User: The target is the ribosomal silencing factor RsfS from Actinomycetota, and the binder is a nanobody, each numbered sequentially.

Target: MLDTKEIVRIATYKAYEKKAENIIVLDLRNLLSITDYFVICEGKNERQVDYISDFIQEKLREKKEKPIGVEGKGKNGWILLDYGSVVIHVFTTEVRDYYQIERLWKDAPQIEWEENPKHKV

Starting nanobody: EVQLVESGGGLVQPGGSLRLSCTASGMTFILLLMGWYRQAPGNQRELAATITDADITVYADSVKGRFTISRDKNTVYLQMNSLKPEDTAVYYCHLLARGIGKGIGPYWGQGTQVTVSS

The two are predicted to dock like this:
Amino acid sequence: MLDTKEIVRIATYKAYEKKAENIIVLDLRNLLSITDYFVICEGKNERQVDYISDFIQEKLREKKEKPIGVEGKGKNGWILLDYGSVVIHVFTTEVRDYYQIERLWKDAPQIEWEENPKHKV
Amino acid sequence: EVQLVESGGGLVQPGGSLRLSCTASGMTFILLLMGWYRQAPGNQRELAATITDADITVYADSVKGRFTISRDKNTVYLQMNSLKPEDTAVYYCHLLARGIGKGIGPYWGQGTQVTVSS
């Protein structure tokens, strides 16, 4: 079973690998009681949103992590992958801009994620 | 299926007050947060106020000190004081919740109009 930070690491790296843009991780441990992190990212169109979501789910399933649930589809422009302690949001750019859901969390710390090459050896 | 029933909007003069309420019903769920977004004509929908399941409140800078959010179980309230014409907008109730057998999803109300004019 993966710990929470490992789920975040896989989600962000696999989203990046599939060309998701504007990937951020919000630390919500001081703002919510039942979820620790949001991973938020976007795809350029509905098909890429489905593709990013499916890829993340596939890679987490390989590590025996199943979501509590998945809400939405690429055609809705917003998919939520709920892994309990981590909730992954995959938006189209248009829907992300419309709702601006990360503004709810202006006071949440953002966490640096695997894009940084400092971790390569 | 979650349903959000909003009330309390209306027409008010500058300096006046309104109290919005929104009750979530329809299924058993674990609430993460409730709140209010607003959208003036021609603008993007923006956060007004939220309250989390840990009772942490977040306010837009434009409403701090004038608006107070509170909740009682599945009902959220927004007390709006010292209203300004700039507060004119449709106010949407927002809920983020995990339903039984479902993942976390957002829910939105139909919106209630608040109009502040002389």

Expert: Every structure here, and every gain, loss or lack of change, is a computed estimate rather than a measurement.

User: The first step is A to D at position 54 in CDR2, where alanine grazes the target's L31. What happens?

Expert: Predicted binding is about the same, so the starting design remains the reference. The aspartate only skims the target's L31, L32 and S33, probably too peripheral a spot for its charge to matter.

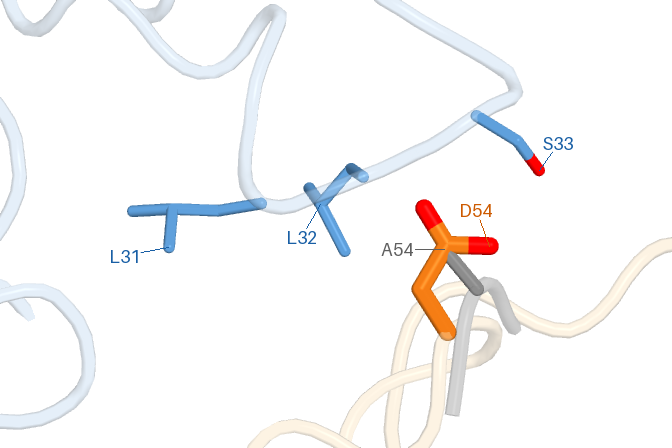
A to D at position 54 beside the target's L31, L32 and S33, with the old side chain gray, the new one orange and target residues blue. These views use one predicted model apiece and draw its polar contacts as dashes; only those that persist from model to model count as bonds in the text.

User: What about D to N at position 53 with R to V at position 98? D53 hydrogen-bonds to the target's S33. R98, in CDR3, forms a salt bridge with the target's D82, hydrogen-bonds to its G84 backbone and lies against I68.

Expert: The pair is predicted to bind worse, with no reliable placement on the target. Valine cannot form the salt bridge, a plausible cause, though the mutation at 53 may contribute.

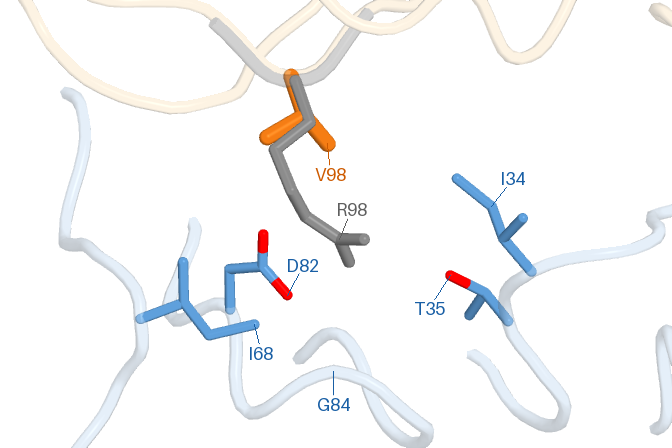
R to V at position 98, overlaid on the earlier pose, with the target's I34, T35, I68, D82 and G84.

User: Suppose R to H at position 98 comes with L to V at position 96, whose leucine rests on the target's F38?

Expert: That is expected to hurt, and the pose is uncertain. Histidine is shorter than arginine and mostly neutral, while valine has less reach than leucine, so either could lose its partner.

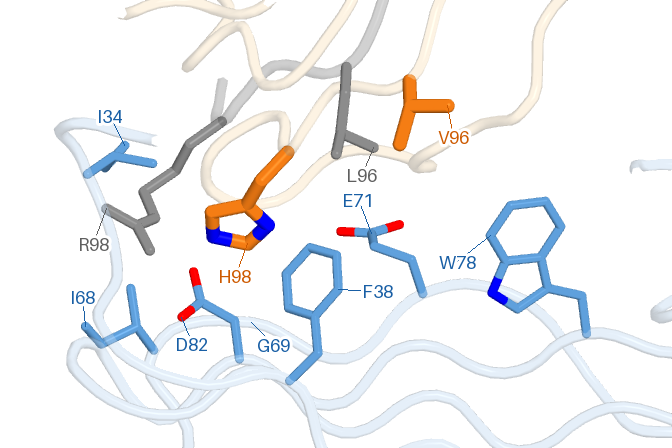
R to H at position 98 and L to V at position 96, near the target's F38, I68 and D82.

User: And T to Y at position 50? This CDR2 threonine sits against the target's L104.

Expert: This variant is predicted to bind worse, and no dependable complex emerges. The aromatic ring may be too large for the space beside L104.

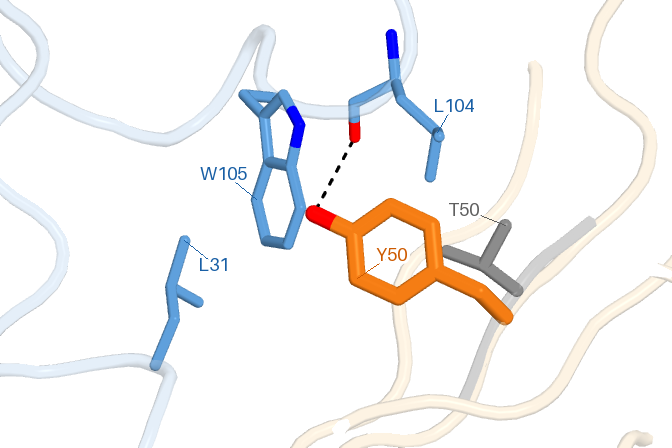
T to Y at position 50, with the target's L31, L104 and W105.

User: How does P to N at position 106 fare? The CDR3 proline lies on the target's W78.

Expert: It is expected to help and becomes the reference. N106 keeps the W78 contact and makes a backbone hydrogen bond to the target's E71, while the binder's G103 loses its own. Proline has no backbone NH to donate, which may explain the gain.

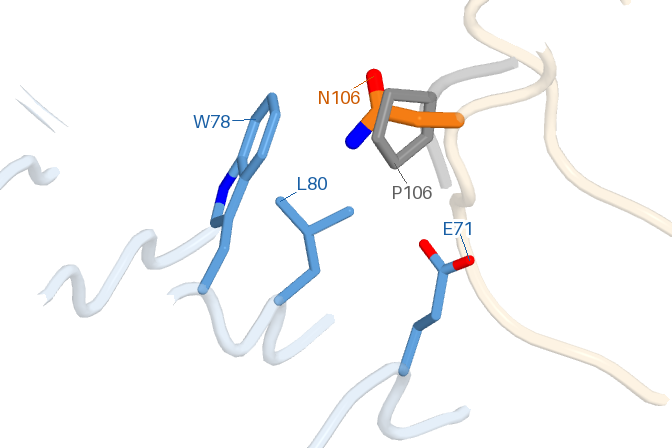
P to N at position 106, with the target's E71, W78 and L80.

User: Next is T to N at position 52 in CDR2. The threonine hydrogen-bonds to the target's L31 backbone and touches its L32 and W105.

Expert: The design is predicted to bind better, so the mutation joins the reference. N52 hydrogen-bonds to the target's L104 backbone instead and nestles against L104 and W105. The binder's L32, L33 and V58 gain contacts with the target's F38, L104 and R103 respectively, while D53 lets go of S33 and L47 leaves L104. The amide seems to favor a closer fit against this helical patch.

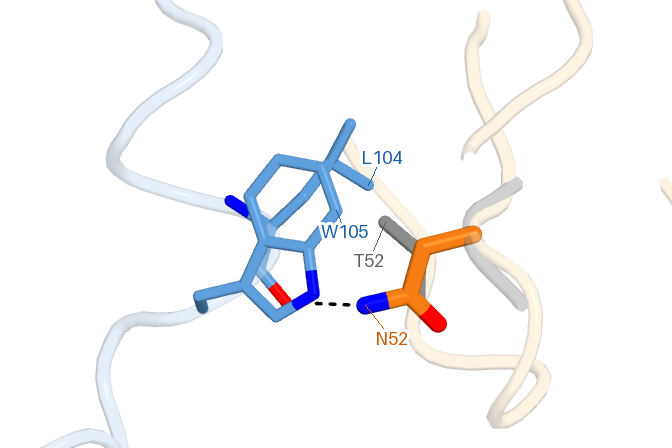
T to N at position 52, with the old binder overlaid on the new pose, beside the target's L104 and W105.

User: What if that asparagine on the target's L104 and W105 changes, N to Q at position 52, along with G to L at position 103? This CDR3 glycine only brushes the target's I68, G69 and D82.

Expert: Together they are expected to hurt greatly, leaving no trustworthy pose. Glutamine may overshoot the backbone bond, or leucine may crowd the loop; this step cannot tell which.

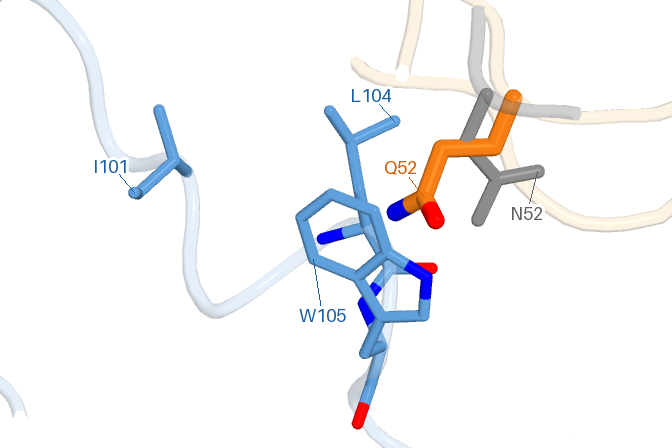
N to Q at position 52, overlaid on the earlier pose, with the target's I101, L104 and W105.

User: How about N to Y at position 106, where asparagine now just rests on the target's W78?

Expert: Tyrosine is predicted to bind worse. It reaches the target's L80, H89 and I101 and hydrogen-bonds to H89, but the nanobody shifts. Some contacts appear elsewhere, while the binder's L32, L33 and Y37 lose the target's F38, L104 and Y99 respectively. Fitting the ring in probably costs more than its contacts repay.

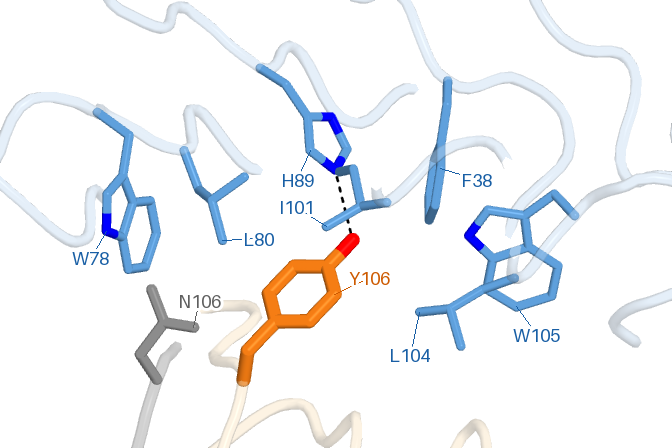
N to Y at position 106, amid target residues including W78, L80, H89 and I101.

User: Take N to S at position 52 with R to L at position 98. N52 bonds to the target's L104 backbone, and R98 now touches I34 and bonds to the I34 and G84 backbones, still pairing with D82.

Expert: This combination is predicted to bind far worse, and its position on the target is unresolved. Serine may fall short of the backbone, and leucine offers neither charge nor side-chain hydrogen bonds.

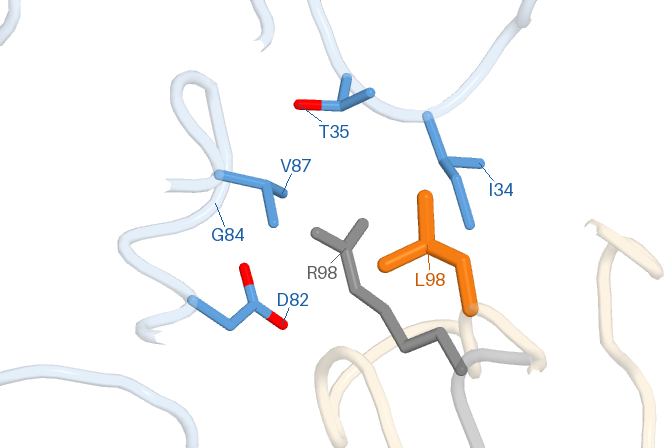
R to L at position 98, with the target's I34, T35, D82, G84 and V87.

User: What of I to W at position 30 in CDR1, plus R to W at position 98? Both old residues touch the target's I34, and the arginine pairs with D82.

Expert: They are expected to hurt badly, with no credible pose. The bulky rings may crowd the I34 loop, and the salt bridge is impossible, but their shares cannot be separated.

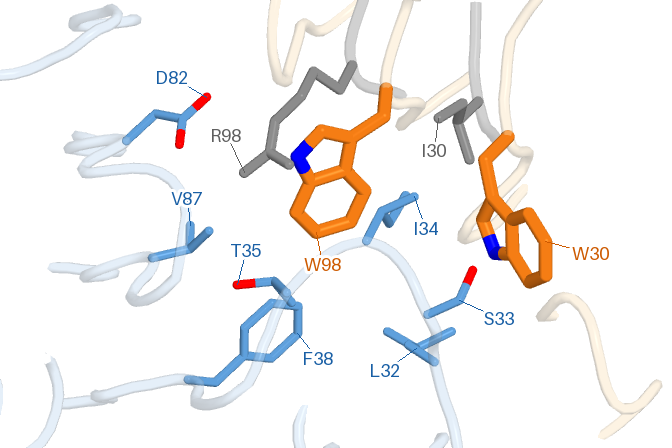
R to W at position 98 and I to W at position 30, near the target's I34, F38 and D82.

User: And R to L at position 98 alone, replacing the partner of the target's I34, G84 and D82?

Expert: Even alone, it is predicted to bind far worse and gives no settled pose. That implicates the arginine's charge and hydrogen bonds, consistent with every pair that removes it.

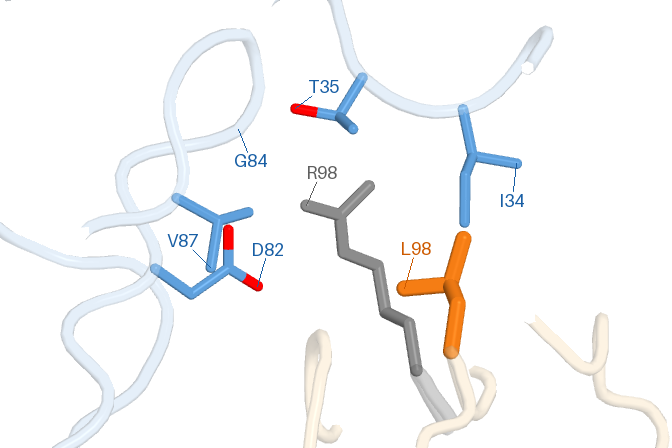
R to L at position 98 on its own, beside the target's I34, D82 and G84.

User: What does G to L at position 103 do by itself, given glycine's faint contact with the target's I68, G69 and D82?

Expert: It is expected to hurt severely, and the complex cannot be placed reliably. Such faint contacts don't explain that; the loop may need glycine's flexibility or small size. This mutation could account for the earlier loss with Q52, whose own effect remains unknown.

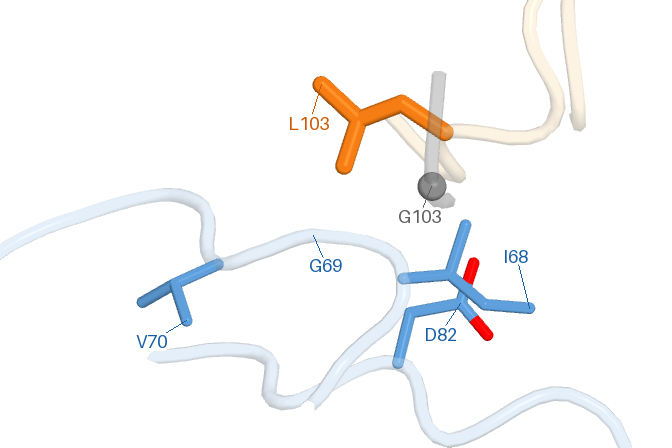
G to L at position 103, with the target's I68, G69, V70 and D82.

User: Next door is K to R at position 102, where lysine hardly reaches the target's I68.

Expert: Predicted binding is essentially unchanged, and the reference keeps lysine. Arginine has the same charge and the same glancing contact. Elsewhere, the binder's K64 nears the like-charged target R103 and N52 slips off W105, with no evident net effect.

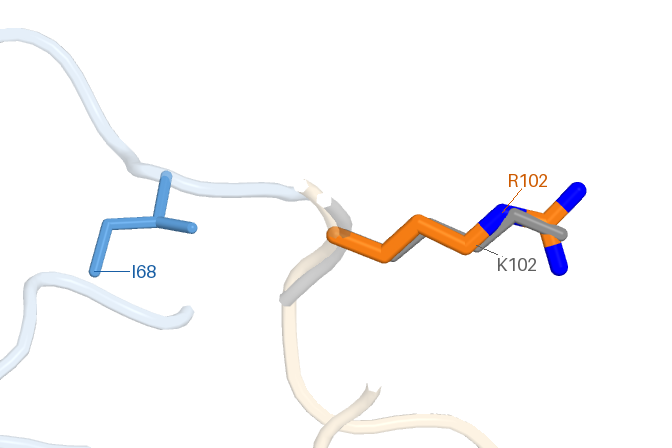
K to R at position 102, beside the target's I68.

User: Consider I to T at position 30 with V to N at position 58. I30 touches the target's I34, and V58, in CDR2, leans on its R103 and L104.

Expert: The pair is predicted to bind better and becomes the reference. T30 still touches I34, while N58 stays against R103 and adds a hydrogen bond to the target's Q100. An amide plausibly suits those polar neighbors, though neither mutation is tested alone.

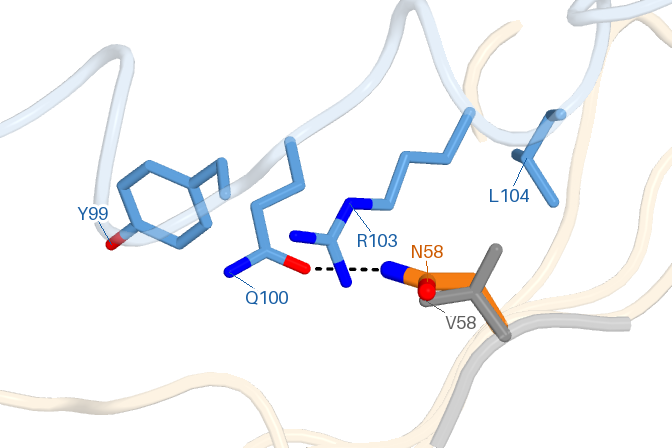
V to N at position 58, with the target's Y99, Q100, R103 and L104.

User: What about L to D at position 32 and D to I at position 53? The binder's L32 presses on the target's I34 and F38, while D53 now only grazes the target's L31 and L32.

Expert: These are expected to hurt a great deal, and no convincing pose remains. Burying a charge against a hydrophobic patch is the likelier cause, but isoleucine may share the blame.

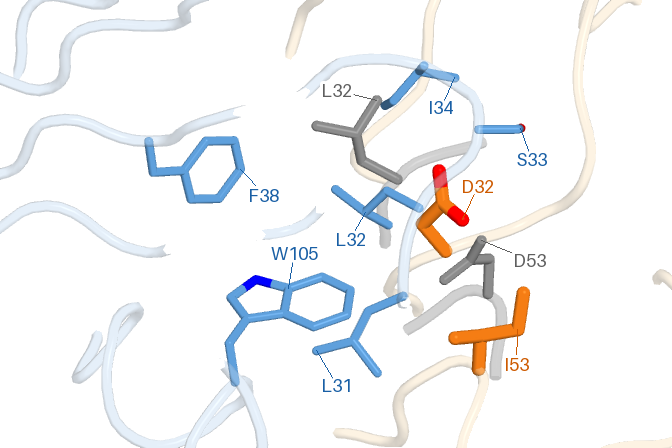
L to D at position 32 and D to I at position 53, near the target's L31, L32, I34 and F38.

User: And I to M at position 51 with I to T at position 56, both in CDR2? I51 is at the fringe of the target's L104, and I56 sits against it.

Expert: This design is predicted to bind better, and both mutations are kept. M51 and T56 meet L104 much as before, so their own contacts don't explain the gain. The binder's L33 picks up the target's I101 and N58 picks up L104, suggesting a subtle resettling that cannot be credited to either mutation alone.

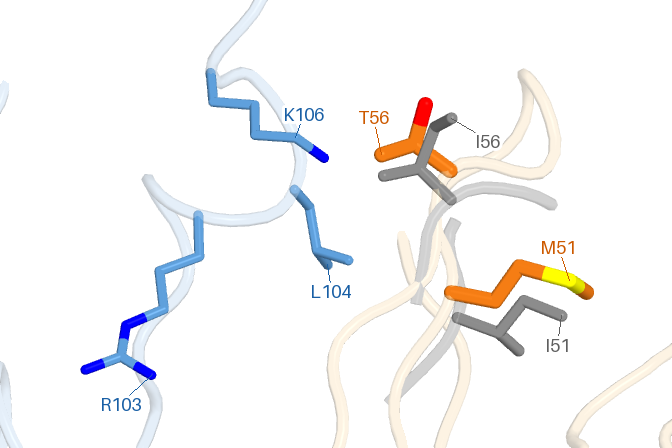
I to T at position 56 and I to M at position 51, with the target's R103, L104 and K106.

User: Which design is best overall?

Expert: The latest reference, carrying T30, M51, N52, T56, N58 and N106. It is predicted to bind far better than the start, with a confidently modelled interface.

Final nanobody: EVQLVESGGGLVQPGGSLRLSCTASGMTFTLLLMGWYRQAPGNQRELAATMNDADTTNYADSVKGRFTISRDKNTVYLQMNSLKPEDTAVYYCHLLARGIGKGIGNYWGQGTQVTVSS

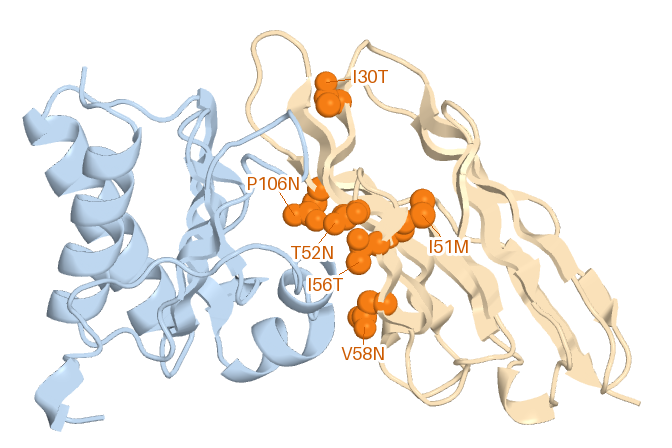
The final complex, with the target pale blue, the binder pale orange and side chains that differ from the start as orange spheres.

User: What does this target want from a binder?

Expert: The predictions favor arginine at binder position 98, pairing with the target's D82 and bonding to its I34 and G84 backbones, and glycine at 103. Around the target's Q100 to W105, they favor compact polar side chains: threonine at 50, asparagine at 52 and, on evidence from paired mutations, threonine at 56 and asparagine at 58. Asparagine also suits 106, beside the target's E71.

Hydrophobic contacts complete the modelled interface, though they are not tested singly. The binder's L32, L33, L96 and I104 cover a surface including the target's F38, W78, L80, V87 and W105, while framework Y37 and W108 meet its Y99.

Binder positions 54 and 102 tolerate the swaps tried. The predictions argue against replacing R98, putting leucine at 103 or tyrosine at 50 or 106, and, less certainly, placing a charge at 32.